User: How can a binder grip a site rich in glycine, alanine and short polar side chains, with little bulk to hold on to? The target is a bacterial heavy metal transport/detoxification protein, possibly just one domain, and the binder is a 94-residue minibinder.

Target: MQTVTIIIKGMTCMGCVNSVKAVLKNLSGIAQVEVTLQPAQATIQYDSNNINIDQIEEAIVDAGFEVVN

Starting binder: SERERELERRLRRAAEKESEEILKDAFEIAVMGLKEIGEDVSDYERRFRELAKKEDYEGIAEFLIKIVRLLMKSGDKEAEKYLKQILLMLREVQ

Backbone model:
Amino acid sequence: MQTVTIIIKGMTCMGCVNSVKAVLKNLSGIAQVEVTLQPAQATIQYDSNNINIDQIEEAIVDAGFEVVN
Amino acid sequence: SERERELERRLRRAAEKESEEILKDAFEIAVMGLKEIGEDVSDYERRFRELAKKEDYEGIAEFLIKIVRLLMKSGDKEAEKYLKQILLMLREVQ
């Protein structure tokens, strides 16, 4: 299990937070997801044998948000 | 387009269910898109407040549909991100 924190631009309301939570929780290999507005970020616990950071970030971008590296 | 029709259906469904919070969140995202294409958002915010005060949920949905159509017509790549966010949010709550 590994943990990553991804700063997310464009996430401005609770509807956005809930959307990001849902997108991330639907990915295989995700154990836990915490998404906040202040700061605008997601903290994800994941199985690195099943999913990598690039796939997590791609899911966020596909949802219409920007990730900061 | 299929996406446009889906957005319209889901916005109208939120209005039929009188889902004020869903409609407000959709509008907040739409405002970000309007800013990207250079629209004066203060007028849009005033019009939204007037509709919300009247609890005119059907009017809010039709107002949002017009905004969504404007964002789609713009072809603006940054505004496109906000259209995706609106659709995803509507799918998750419905």

Reply: Such surfaces generally call for a close fit, and polar groups that lose water need new partners. The structures here are computed, so every effect on binding is a prediction, not a measurement.

User: The starting binder has no reliable placement on the target, so the contacts of its M89, in helix 5, are unknown. Does M89V leave the target bound more firmly?

Reply: Yes, more firmly, as predicted. The binder takes up a defined position, with V89 against target N18. A compact hydrophobic side chain may let the helix approach more closely than methionine does. This design becomes the parent sequence, the basis for further changes.

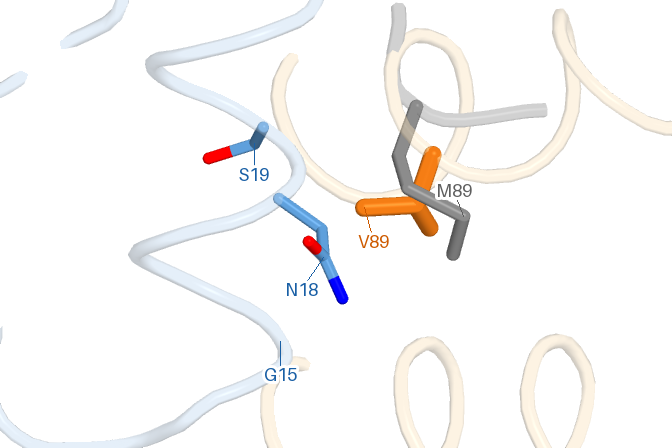
M89V near target G15, N18 and S19, with the old binder overlaid on the new pose, the old side chain gray, the new one orange and target residues blue. In every panel, a dashed line is a polar contact in that particular model; the text follows the consensus of the predictions, so the two can differ.

User: Binder I29, in helix 2, rests against target G15. Pick the word for I29N's binding: stronger or weaker?

Reply: Much weaker, in the prediction. No dependable complex emerges, and I29 stays. Glycine lets a hydrophobic neighbor lie close to the backbone, a role that smaller, polar asparagine probably fills poorly.

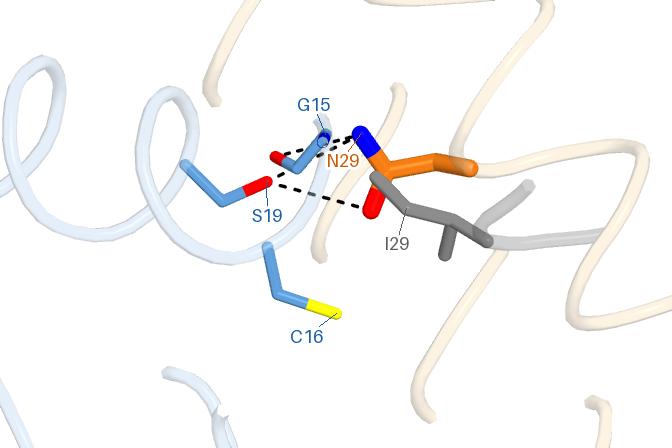
I29N beside target G15, C16 and S19.

User: Binder E28, also in helix 2, touches target C13 and hydrogen-bonds to the backbone of G15. Does E28R make a better binder?

Reply: No, a worse one is predicted, with its placement uncertain. Arginine reverses the charge and cannot accept a backbone hydrogen bond as glutamate can, which may explain the loss.

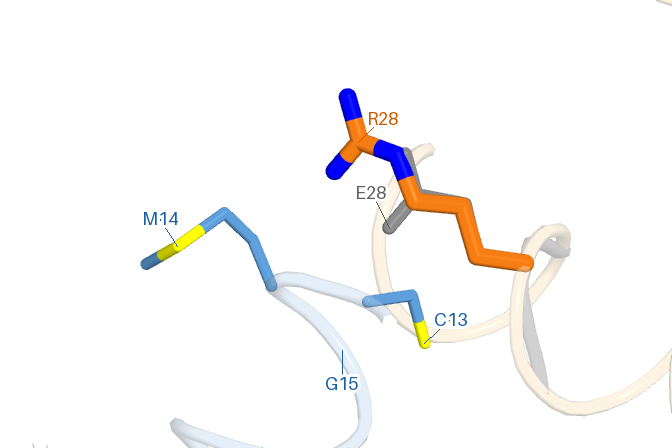
E28R overlaid on the parent pose, near target C13, M14 and G15.

User: In helix 5, binder K84 only grazes target D62. I'm curious whether K84E holds the target more firmly than the parent sequence does.

Reply: No, it is expected to hold far less firmly, and no clear binding arrangement remains. Although the old contact is slight, a negative charge near acidic D62 could be repulsive.

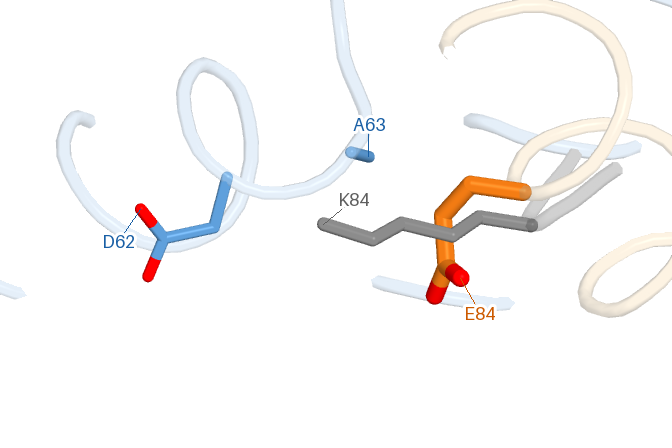
K84E beside target D62 and A63.

User: Next door, binder Q85 hydrogen-bonds to the backbone of target A63 and lies against F65. Is binding stronger or weaker with Q85E?

Reply: Far weaker, as modelled, with no trustworthy placement. Glutamate has nearly the same shape but lacks the amide's hydrogen-bond donor, and its charge is probably costly to bury beside backbone carbonyls.

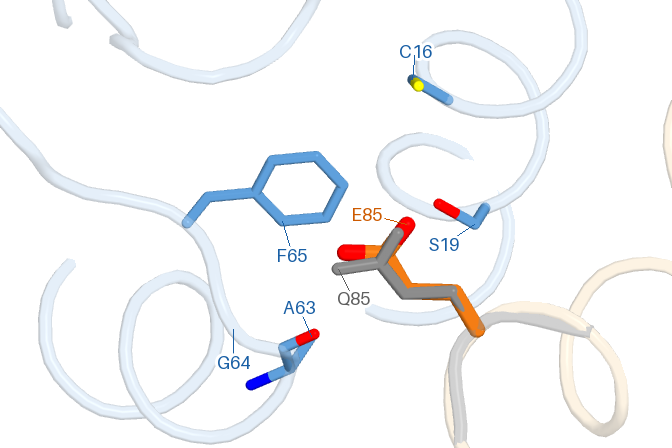
Q85E overlaid on the parent pose, near target A63, G64 and F65.

User: Return to binder E28, with its contact to target C13 and hydrogen bond to G15. Does E28L improve the binder?

Reply: No, predicted binding is much worse, and the complex is poorly defined. Leucine could supply packing but no side-chain hydrogen bond, suggesting that it shares arginine's lack of a needed acceptor.

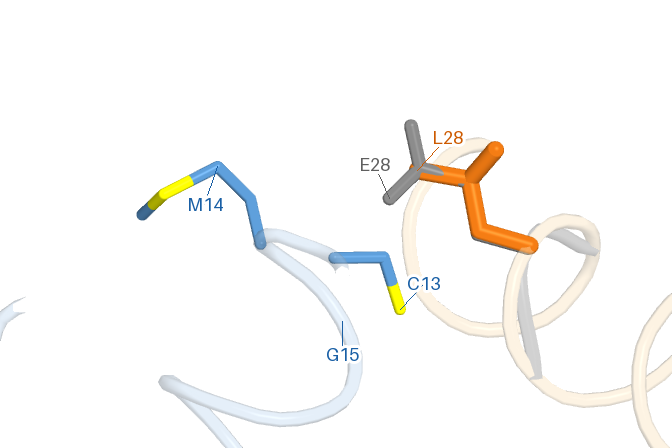
E28L overlaid on the parent pose, near target C13, M14 and G15.

User: Binder K81, in helix 5, lies against target G64. Would K81L leave the target more firmly bound?

Reply: No, far less firmly, by prediction. The binder has no convincing position on the target. Branched leucine may lack lysine's reach, or the positive charge may matter along this acidic stretch of the target.

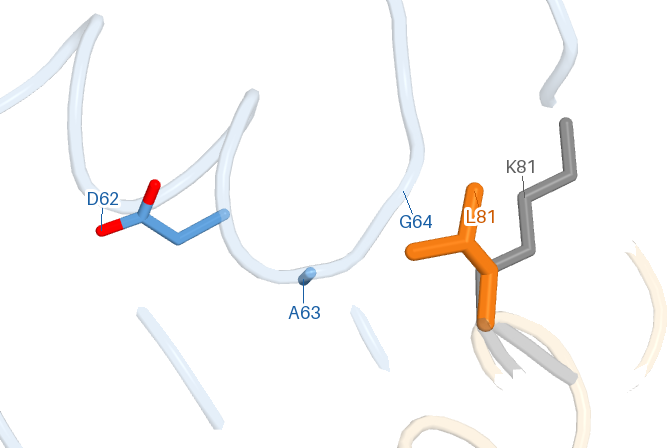
K81L overlaid on the parent pose, near target D62, A63 and G64.

User: K81H puts a polar ring in place of that same lysine against target G64. Stronger or weaker?

Reply: Much weaker is the prediction, again without a reliable complex. Histidine is shorter than lysine and mostly neutral, so both explanations remain plausible. The parent sequence keeps K81.

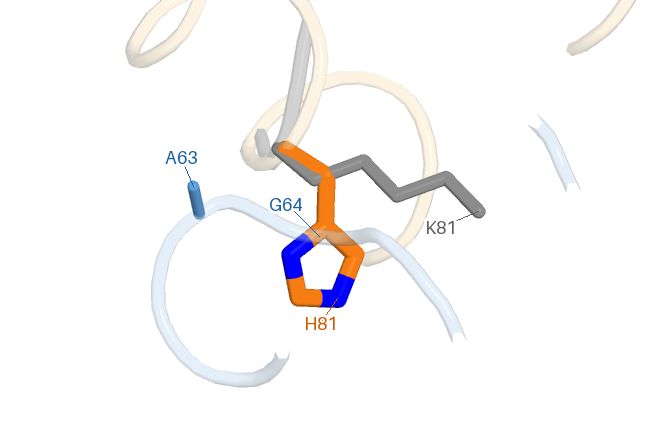
K81H overlaid on the parent pose, near target A63 and G64.

User: Near the end of helix 5, binder E92 brushes target N18. Does E92T make this a better binder?

Reply: No, a far worse one, as computed, and its placement becomes uncertain. So faint a contact doesn't explain that. Threonine's lower preference for helices might contribute.

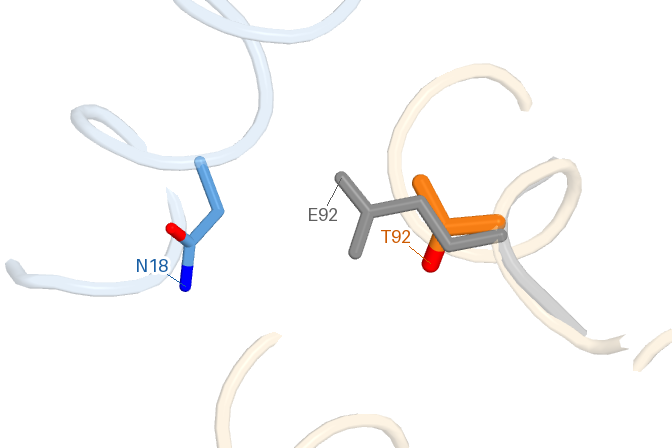
E92T overlaid on the parent pose, near target N18.

User: Binder M32, in helix 2, just reaches target T12 and C13. I wonder whether M32S gives a firmer hold.

Reply: No, the modelled hold is less firm, with no settled arrangement. Methionine may cover the edge of the interface in a way that short, polar serine cannot.

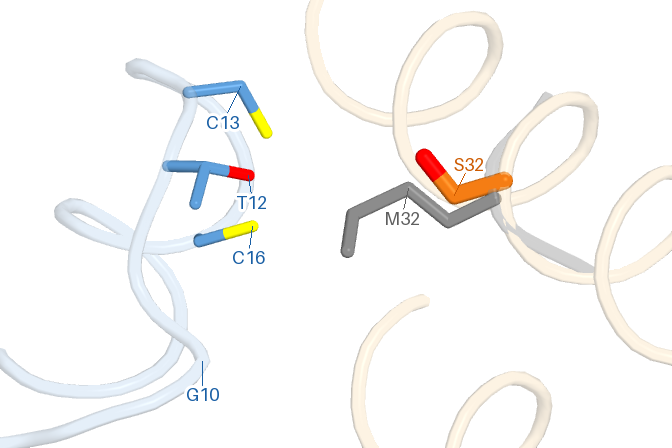
M32S overlaid on the parent pose, near target T12 and C13.

User: Binder R91, in helix 5, makes glancing contact with target N26. Which word fits R91H, stronger or weaker?

Reply: Neither; predicted binding is about equal. H91 skims N26 too, suggesting that this peripheral contact contributes little. The parent sequence still carries only M89V.

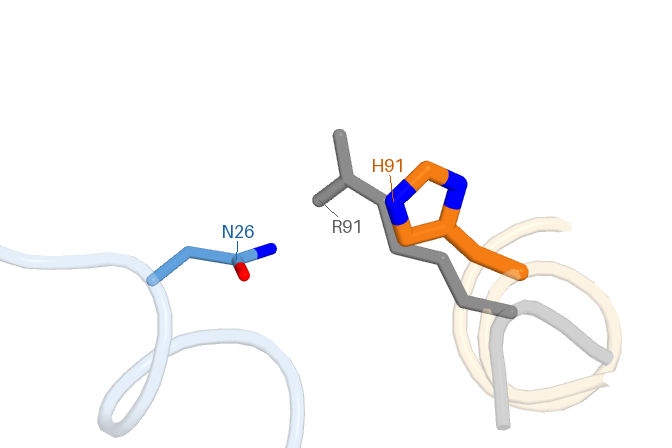
R91H beside target N26.

User: Binder L88, in helix 5, sits against target S19, V23 and A63. Does L88Y make a better binder?

Reply: Yes, it is predicted to. Y88 packs against V23 and A63. Binder I29 gains contact with target C16, and binder K84 with target A63 and G64, although binder Q85 loses its side-chain hydrogen bond to the A63 backbone. The larger ring may seat both helices more snugly. L88Y joins the parent sequence.

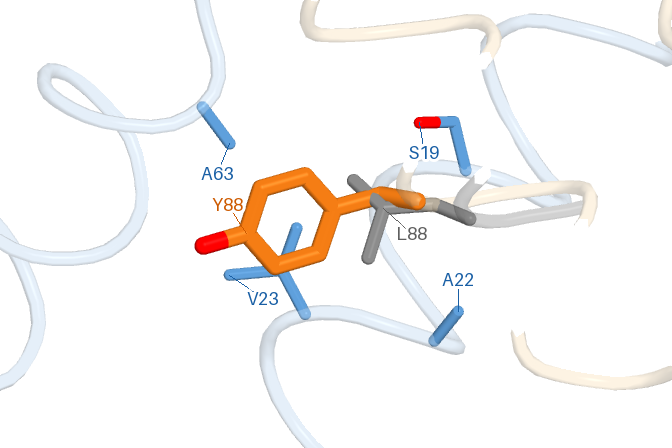
L88Y among target S19, A22, V23 and A63.

User: Binder Y82, in the same helix, has no consistent contact with the target. Does Y82R leave the target bound more firmly than the parent sequence does?

Reply: Yes, far more firmly, according to the prediction. R82 hydrogen-bonds to target T12 and the backbone of G10, so its long reach and multiple donors seem to suit this loop. Binder K81 also gains a salt bridge to target E66, though binder E78 now brings a like charge near E66. Y82R is carried forward.

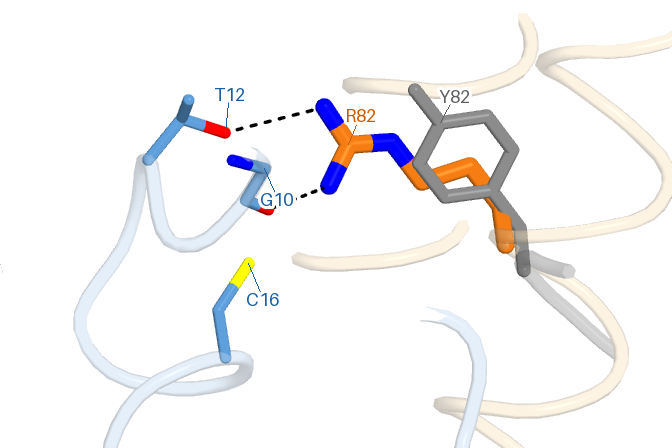
Y82R near target G10, T12 and C16.

User: In this parent sequence, binder E28 still touches target C13 and bonds to the G15 backbone. Is E28V stronger or weaker?

Reply: Much weaker, as computed. V28 keeps the C13 contact but loses the hydrogen bond. Together with arginine and leucine, valine points to glutamate's acceptor as the important feature, so E28 stays.

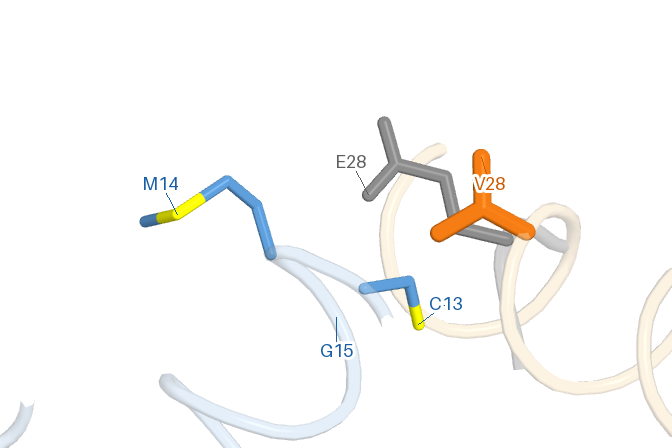
E28V beside target C13, M14 and G15.

User: Binder D25, in helix 2, contacts target G15 and N18 and hydrogen-bonds to the latter. Does D25F improve binding?

Reply: No, predicted binding is about the same. F25 lies against target M14, G15 and N18, and binder E92 gains a salt bridge with target K25. These gains may simply offset the lost hydrogen bond. The change is not kept.

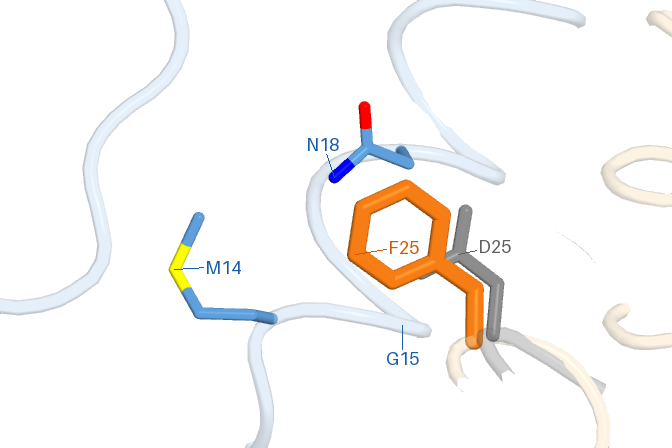
D25F beside target M14, G15 and N18.

User: Binder V89 now nestles against target N18 and S19. I'm curious whether V89T holds the target more firmly.

Reply: No, less firmly, as modelled. T89 hydrogen-bonds to S19 in place of valine's packing, while binder M32 and Y88 gain packing with target T12 and D62, respectively. However, binder K81 loses contact with target G64, and the backbone of binder Q85 loses its bonds to target S19 and A63. The hydroxyl may pull the helix out of position, suggesting that this spot favors a side chain both compact and nonpolar. V89 stays.

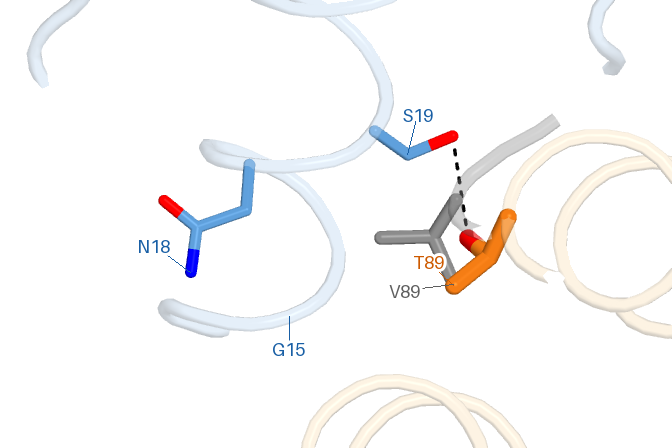
V89T near target G15, N18 and S19.

User: Binder Q85 makes those backbone bonds to target S19 and A63, while its side chain bonds to the G64 backbone and rests against G64 and F65. Pick the word for Q85N: stronger or weaker?

Reply: Weaker, by prediction. N85 keeps the S19 bond and F65 contact, but loses G64 and bonds to the A63 backbone through its side chain instead. Binder R82 trades its bond with target T12 for one with the G64 backbone. The shorter amide probably shifts the whole network, and the change is not kept.

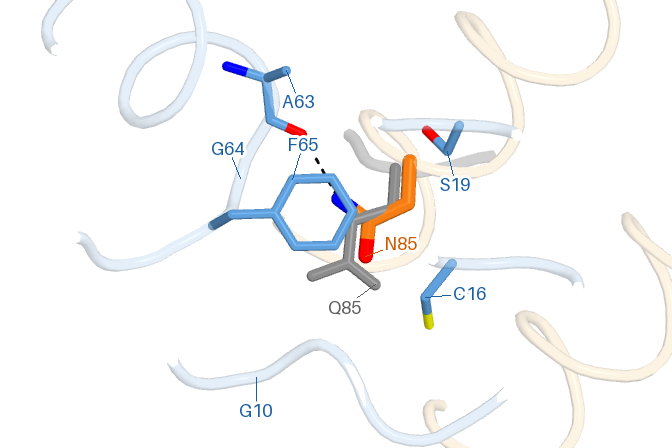
Q85N among target S19, A63, G64 and F65.

User: Which design comes out best overall?

Reply: The one carrying Y82R, L88Y and M89V. It is predicted to bind far better than the starting binder, through a confidently modelled interface on helices 2 and 5.

Final binder: SERERELERRLRRAAEKESEEILKDAFEIAVMGLKEIGEDVSDYERRFRELAKKEDYEGIAEFLIKIVRLLMKSGDKEAEKRLKQILYVLREVQ

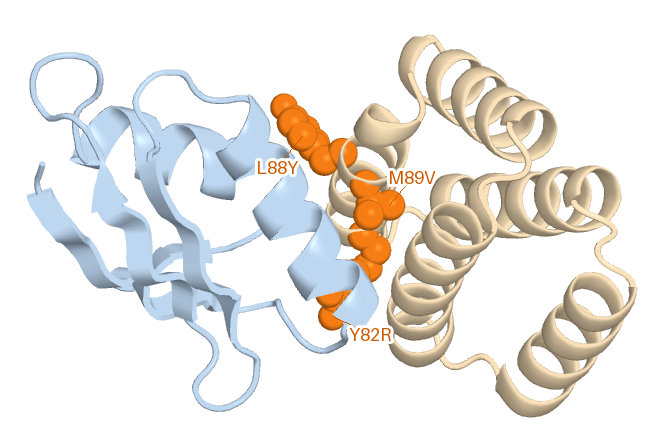
The whole final complex, with the target pale blue, the binder pale orange and the side chains from Y82R, L88Y and M89V as orange spheres.

User: What does this target want from a binder?

Reply: The predictions favor hydrogen bonds to its exposed backbone from side chains of suitable length. Binder glutamate 28 bonds to target G15, arginine 82 to target G10 as well as the T12 side chain, and glutamine 85 to target G64.

Around those bonds, they favor closely fitted packing: binder isoleucine 29 over target G15 and C16, compact valine 89 against target N18 and S19, and tyrosine 88 against target V23 and A63, with a hydrogen bond to D62 in the final design. Binder lysines 81 and 84 suit the target's acidic stretch from D62 to E66.

The predictions argue against removing the binder's acceptor at 28, putting polar residues at 29 or 89, shortening or charging the amide at 85, and giving up either lysine. They also favor keeping binder M32 and E92, despite their modest contacts. Binder positions 25 and 91 look more forgiving, though each is judged on a single substitution.